Our target is a DUF4373 domain-containing protein from Bacteroides fragilis, possibly just one domain of it. The site is a mostly helical surface where hydrophobic side chains lie among charged ones, mainly acidic.

Target sequence: MAIPYGGINYFPVGVNFMEENAMEVIEAKYGIKSPAIVLKLLCKIYKEGYFIRWDEEQCLIFANKAGREVQAAEVQGIIEILFIKGILDRDSYLENGILTSANIQKVWVEATKRRKRAVGTPLPDGENGKGKQKTGQCIHTTGN

The binder is a nanobody, starting from this sequence: EVQLVESGGGLVQAGGSLRLSCVASGITIEFSRVAWYRQPPGNERDWVATIWLSSSKAADSVKGRFTVSRDNAKNTLYLQMNSLEPEDTATYYCWDSSRNIWGQGTLVTVSS

The two are predicted to dock like this:
């Protein structure tokens, strides 16, 4: 099966993932389904590359596909904890409306090291309703 | 039926302060990604600040001078603008990114 251009087929998950502080807080608040929600979100990001655009519509679609017990509000609350705990990059979302992180980008770079990548592949910038894009950002310049 | 209505703009001298308001109807802004943008005369719109749930950030050009906040009971987004400079002269807009809806804008003019 071909994956979308720029995506990867797998990514590492540390053996202590479920015991990380962020995951313990998420599970305490949202229950046993929440690690699966986090995993599904990570799969979506890596399948599409090293970031995804994210808004209320995308959240609703994601929650619907994730399972009948998954509510959009739960997904947003989980993402808020991921921002607070530094697992996802809050500034990239606040400024550019994307979900990403430095770690996600590092994993993607390592997994694609044999591919010919475009130098300065842009992250979205300037989402003022026109979808304006800037070139020149590299994968290591997202707002950490 | 979603509407965003900005207010609070006006003429102010350099060094002054203004507070802009954006009243939302048809949505609950507490859970929305909402932002302030500004358009200086003859220029493109520039990002100013965003708030989402408990998180907020302002652009480097206004960091420390402008603060975004909201009042969930009034369904209103605010922009507190301090230490205003002539370069802050612009039409200020609020934006709901989820629905791609803009307000009409409110003009801020900072005189030297």
């Amino acid at each position: 099966m071909a994956i979308p251009y720029g995506g990867i087929n797998y990514f590492p998950v540390g053996v202590n993932f479920m015991e990380e502080n962020a995951m313990e807080v998420i599970e305490a608040k949202y229950g046993i389904k929440s690690p699966a929600i986090v995993l599904k979100l990570l799969c979506k990001i890596y399948k599409e590359g090293y970031f995804i655009r994210w808004d209320e519509e995308q959240c609703l679609i994601f929650a619907n596909k994730a399972g009948r017990e998954v509510q959009a509000a739960e997904v947003q609350g989980i993402i808020e904890i991921l921002f607070i705990k530094g697992i996802l990059d809050r500034d990239s979302y606040l400024e550019n409306g994307i979900l990403t992180s430095a770690n996600i980008q590092k994993v993607w770079v390592e997994a694609t090291k044999r591919r010919k990548r475009a130098v300065g592949t842009p992250l979205p910038d300037g989402e003022n309703g026109k979808g304006k894009q800037k070139t020149g950002q590299c994968i290591h310049t997202t707002g950490n | 039926e979603v509407q965003l209505v900005e207010s609070g703009g006006g003429l102010v001298q350099a060094g002054g302060s203004l507070r802009l308001s954006c009243v939302a109807s048809g949505i609950t802004i507490e859970f929305s990604r909402v932002a302030w943008y500004r358009q200086p005369p003859g220029n493109e719109r520039d990002w100013v600040a965003t708030i989402w749930l408990s998180s907020s950030k302002a652009a480097d050009s206004v960091k420390g001078r402008f603060t975004v906040s909201r009042d969930n009971a009034k369904n209103t987004l605010y922009l507190q603008m301090n230490s205003l400079e002539p370069e802050d002269t612009a039409t200020y807009y609020c934006w709901d990114s989820s629905r791609n809806i803009w307000g009409q804008g409110t003009l801020v003019t900072v005189s030297s």

Numbering is sequential along each chain and follows no antibody scheme. Every structure and every effect on binding here comes from computational prediction, with nothing measured.

At the start, the binder's CDR2 loop covers target residues between Gln76 and Glu95. CDR1 reaches the backbone around the target's Tyr93, and CDR3 meets its Glu56.

## L53M

We begin in CDR2 with L53M, and the mutant ranks higher than the starting design. The binder's Leu53 rests against the target's Glu80, while methionine reaches Gln76 as well, probably because it is longer and more flexible. Nearby, the binder's Lys57 adds packing against the target's Glu95. This becomes the working design.

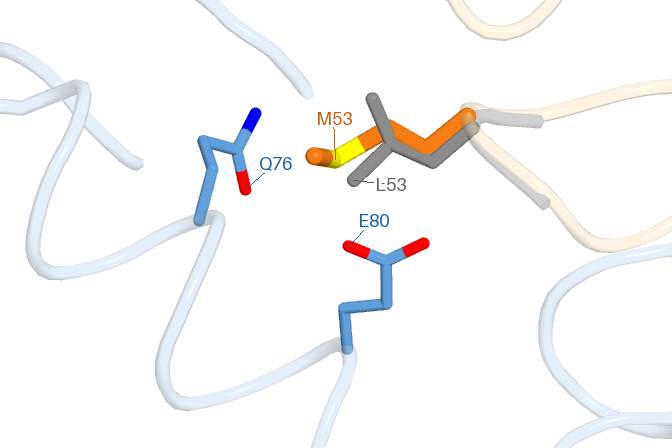
L53M, with the old side chain in gray, the new one in orange, and the target's Gln76 and Glu80 in blue. The close-ups each come from a single predicted structure, whose polar contacts are dashed; a bond that most other predictions lack is treated as absent in the text.

## R33Y

In CDR1, R33Y has a strongly negative predicted effect. Arg33 hydrogen-bonds to the target's backbone at Tyr93, Leu94 and Glu95, and lies against Tyr93 and Gly97. With tyrosine, no reliable complex emerges. Arginine suits the exposed carbonyls at the end of a helix, and a rigid ring with one hydroxyl is likely a poor substitute. We keep Arg33.

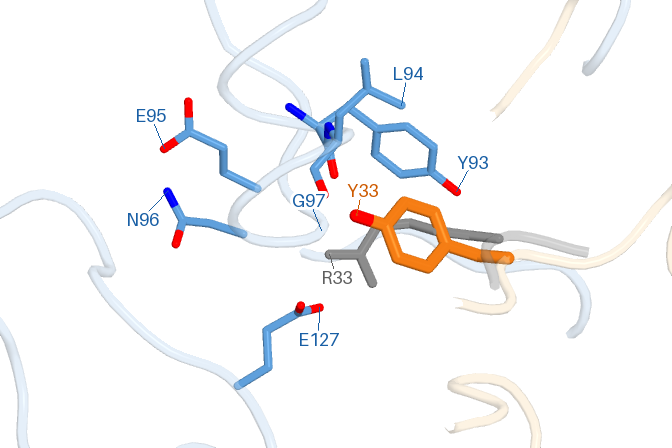
R33Y laid onto the earlier pose, near the target's Tyr93, Leu94, Glu95 and Gly97.

## S98V

The CDR3 swap S98V is expected to hurt. Ser98 hydrogen-bonds to the backbone of the target's Glu56. Valine touches Asp55, Glu56 and Glu57 but loses that bond. Nonpolar contact with this acidic stretch apparently fails to repay the loss, so the working design stands.

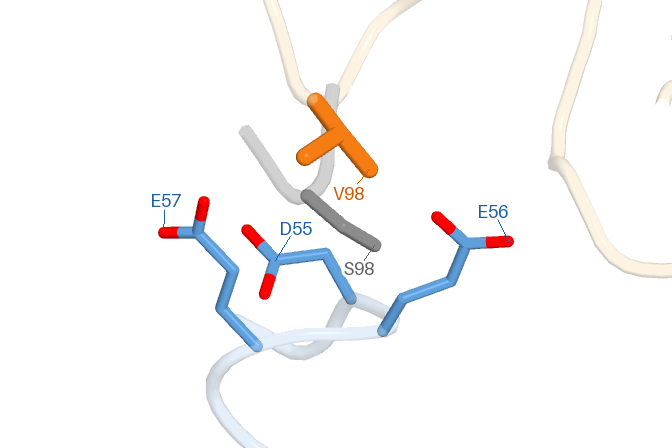
S98V beside the target's Asp55, Glu56 and Glu57.

## S55G

Back in CDR2, the S55G mutant ranks far lower. Ser55 sits against the target's Arg90 and Leu94, and with glycine the binder's placement becomes uncertain. Removing the side chain may both empty that space and loosen the loop. We discard the swap.

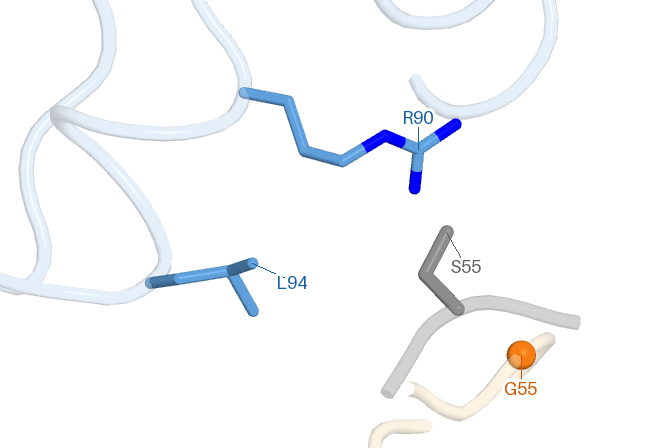
S55G with the target's Arg90 and Leu94.

## W52N

For W52N, also in CDR2, the predicted effect is sharply negative. Trp52 spreads across the target's Gln76, Ile79, Glu80, Phe83 and Tyr93, and the mutant has no dependable binding arrangement. A small, polar asparagine presumably cannot cover the hydrophobic middle of that patch. Tryptophan stays.

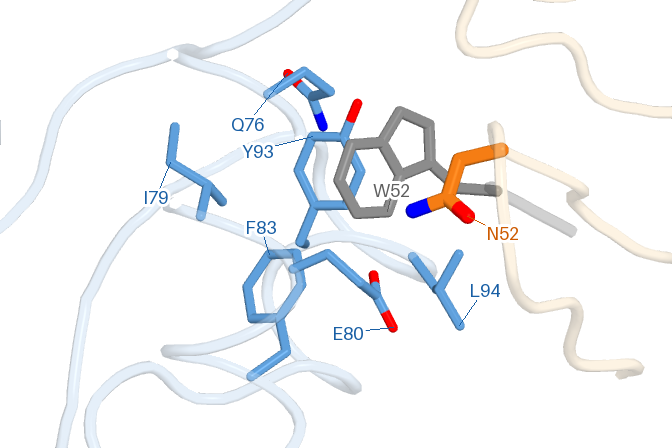
W52N among the target's Gln76, Ile79, Glu80, Phe83 and Tyr93.

## S54I

S54I, in the same loop, is expected to hurt badly. Ser54 hydrogen-bonds to the target's Glu80 through both its backbone and its hydroxyl. With isoleucine, the binder cannot be placed with confidence. The branched side chain offers no hydrogen bond and may crowd the carboxylate, so we retain serine.

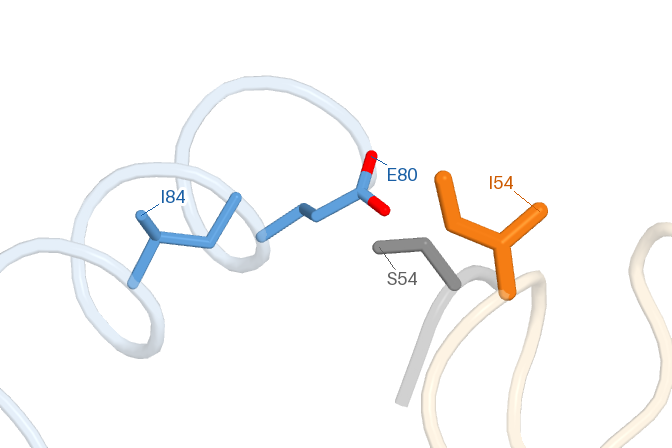
S54I laid onto the earlier pose, with the target's Glu80 and Ile84.

## R33S

Returning to CDR1, we find that R33S ranks far lower. Serine hydrogen-bonds to the target's Tyr93, but arginine's bonds along the backbone from Tyr93 to Glu95 are gone, as is its packing, and the binder shifts. Polarity alone seems insufficient without reach. Arg33 remains.

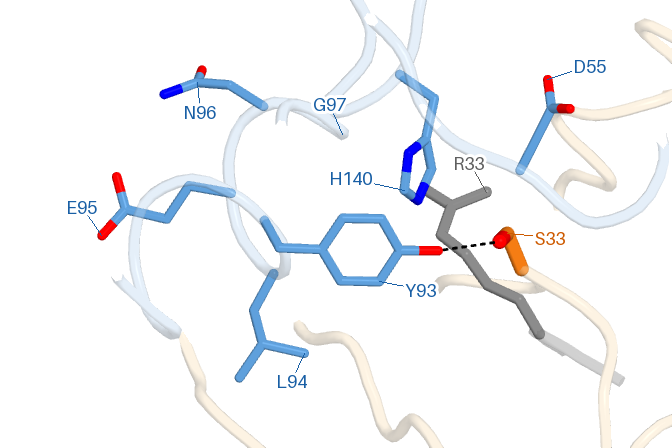
R33S near the target's Tyr93, Leu94, Glu95 and Gly97.

## S98D

With S98D in CDR3, the predicted effect is positive. Aspartate keeps serine's hydrogen bond to the backbone of the target's Glu56 and adds contact with Asp55, although it puts a negative charge near Glu56.

The binder also shifts. Its Phe31 now meets the target's Glu56, Ala73 and Gln76. In exchange, its Trp47 leaves the target's Glu95, and the target's Leu94 loses a hydrogen bond from binder Thr50 and packing from binder Lys57. The new seating may outweigh these losses and the repulsion. The working design now carries L53M and S98D.

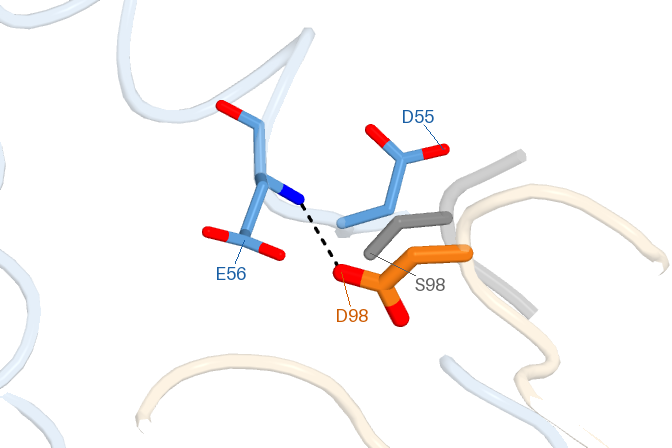
S98D beside the target's Asp55 and Glu56.

## R99S

Next door, R99S ranks far below the working design. Arg99 forms a salt bridge with the target's Glu56, whereas serine finds no lasting partner. The binder's Trp47 and Thr50 recover their earlier contacts, but Phe31 loses its new ones. Arginine plausibly holds CDR3 in place while offsetting the neighbouring negative charges, and we keep it.

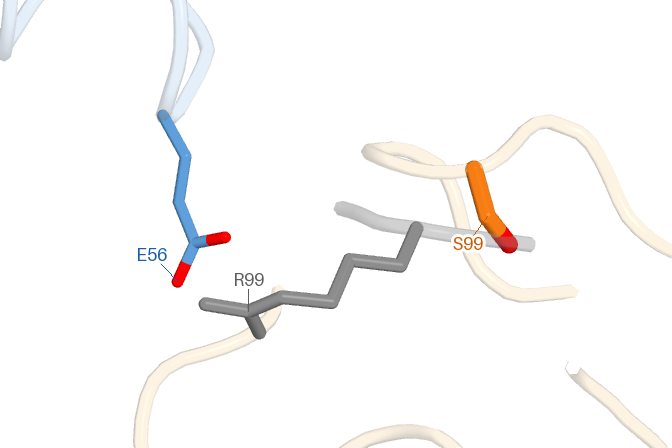
R99S with the target's Glu56.

## D98G

The swap D98G has a negative predicted effect. Glycine only grazes the target's Asp55 and loses aspartate's bond to the Glu56 backbone. The binder moves, regaining contacts through its Arg33, Trp47 and Thr50 while Phe31 comes away. As with valine, the missing hydrogen bond may be the cost. Asp98 stays.

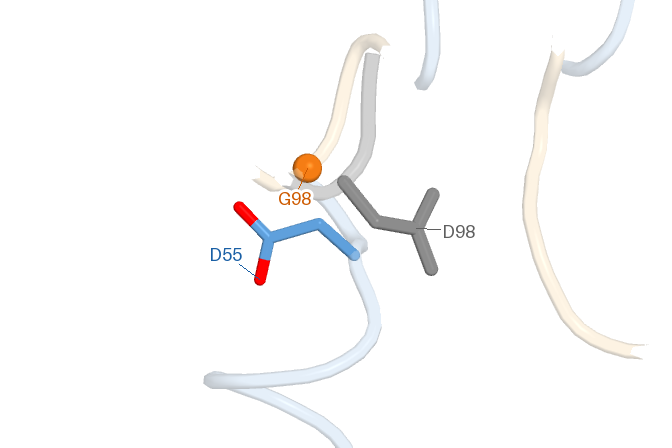
D98G near the target's Asp55, with the old binder laid onto the new pose.

## D98Y

At the same position, D98Y is expected to hurt severely. Aspartate fits against the target's Asp55 and Glu56, but the tyrosine mutant yields no trustworthy pose. Tyrosine can hydrogen-bond, yet its ring is probably too large to do so where serine and aspartate do. We set it aside.

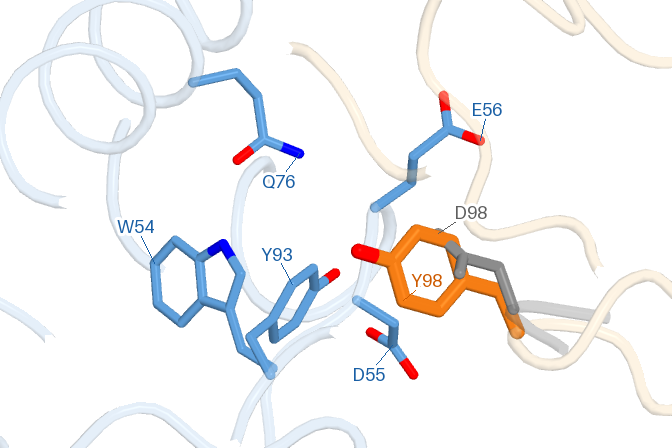
D98Y laid onto the earlier pose, with the target's Trp54, Asp55, Glu56, Gln76 and Tyr93.

## K57L

In CDR2, the K57L mutant ranks much lower. Lys57 lies along the target's Asp91 and Glu95 and forms salt bridges with them. With leucine, the prediction settles on no convincing complex, suggesting that these acids need a positive partner. We hold on to lysine.

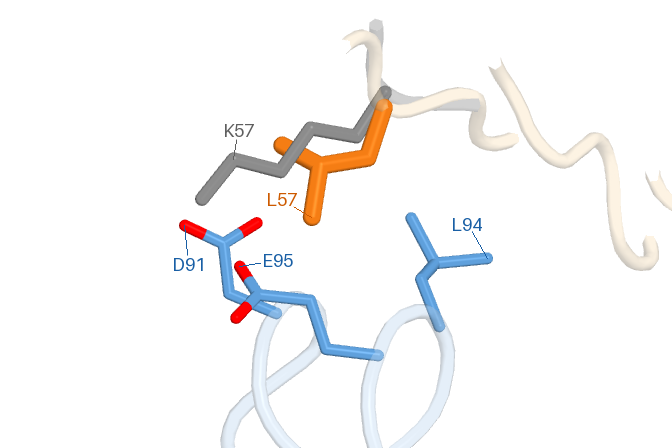
K57L laid onto the earlier pose, beside the target's Asp91, Leu94 and Glu95.

## S55L

Nearby, S55L is expected to help. Leucine preserves serine's contacts with the target's Arg90 and Leu94 and extends to Phe83, while the binder's Thr50 regains its bond to the Leu94 backbone. Together with the glycine result, this suggests a hydrophobic space worth filling. S55L joins the working design.

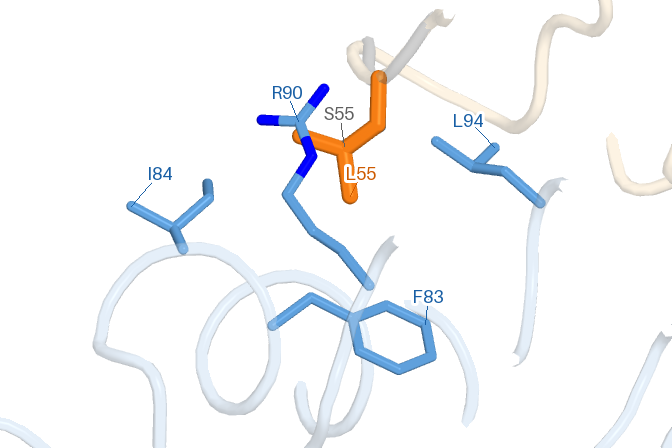
S55L with the target's Phe83, Ile84, Arg90 and Leu94, the old binder laid onto the new pose.

## F31R

For F31R in CDR1, the predicted effect is roughly neutral. Phe31 rests on the target's Glu56, Ala73 and Gln76, which arginine merely brushes. The contacts do not explain why the lost packing costs so little. The working design keeps phenylalanine.

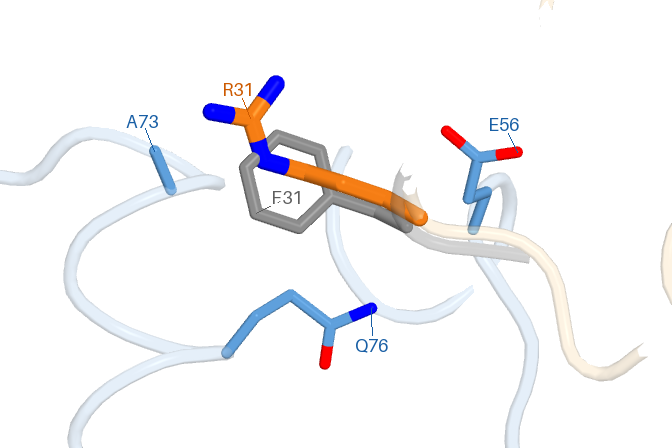
F31R beside the target's Glu56, Ala73 and Gln76.

## R33P

The CDR1 mutant R33P ranks far lower. In the working design, Arg33 touches the target's Tyr93, Leu94 and Gly97 and bonds to the Leu94 backbone. Proline leaves the binder's position unresolved, probably because it lacks arginine's reach and hydrogen-bond donors, and it may also distort the chain. Arginine is retained.

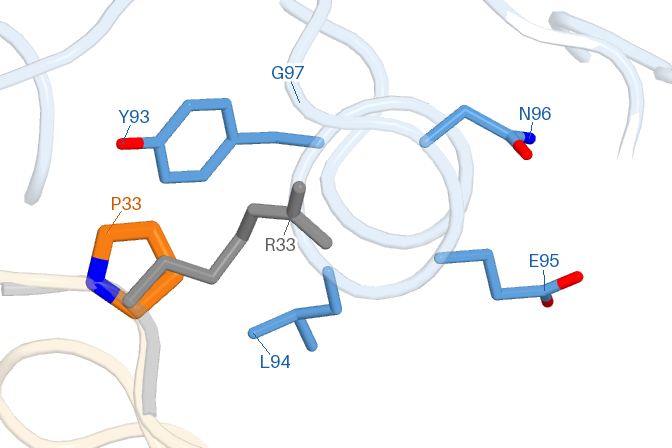
R33P laid onto the earlier pose, near the target's Tyr93, Leu94, Glu95 and Gly97.

## What the target wants

The best design combines L53M, S98D and S55L. It ranks far higher than the start, and its interface is predicted with confidence.

Final sequence: EVQLVESGGGLVQAGGSLRLSCVASGITIEFSRVAWYRQPPGNERDWVATIWMSLSKAADSVKGRFTVSRDNAKNTLYLQMNSLEPEDTATYYCWDSDRNIWGQGTLVTVSS

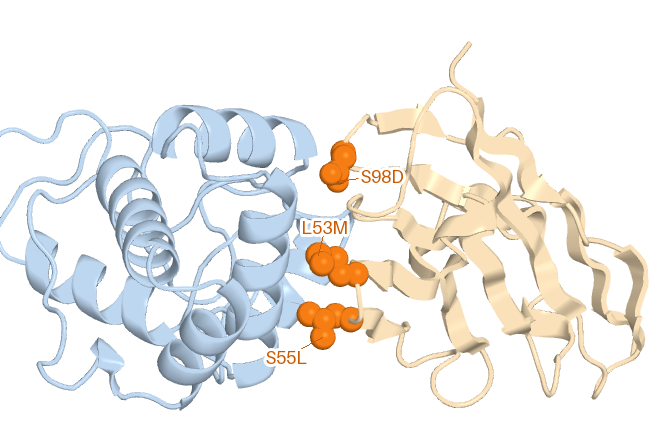
The final complex, with the target in pale blue, the binder in pale orange, and the side chains changed by L53M, S55L and S98D as orange spheres.

The predictions favor a binder whose CDR2 covers the target's helices with substantial nonpolar side chains: tryptophan at 52, methionine at 53 and leucine at 55. Around these, they favor well-matched polar partners. The binder's Ser54 bonds to the target's Glu80, its Arg33 reaches the backbone around Leu94, its Lys57 pairs with Asp91 and Glu95, and its Arg99 pairs with Glu56.

At binder position 98, they prefer a compact side chain that hydrogen-bonds to the target's Glu56 backbone, with aspartate the best of those tried despite its charge. Position 31 accepts phenylalanine or arginine about equally.

On the binder, the predictions argue against giving up the long, positive side chains at 33, 57 and 99, shrinking 52 or 55, replacing the hydroxyl at 54 with nonpolar bulk, and putting valine, glycine or tyrosine at 98.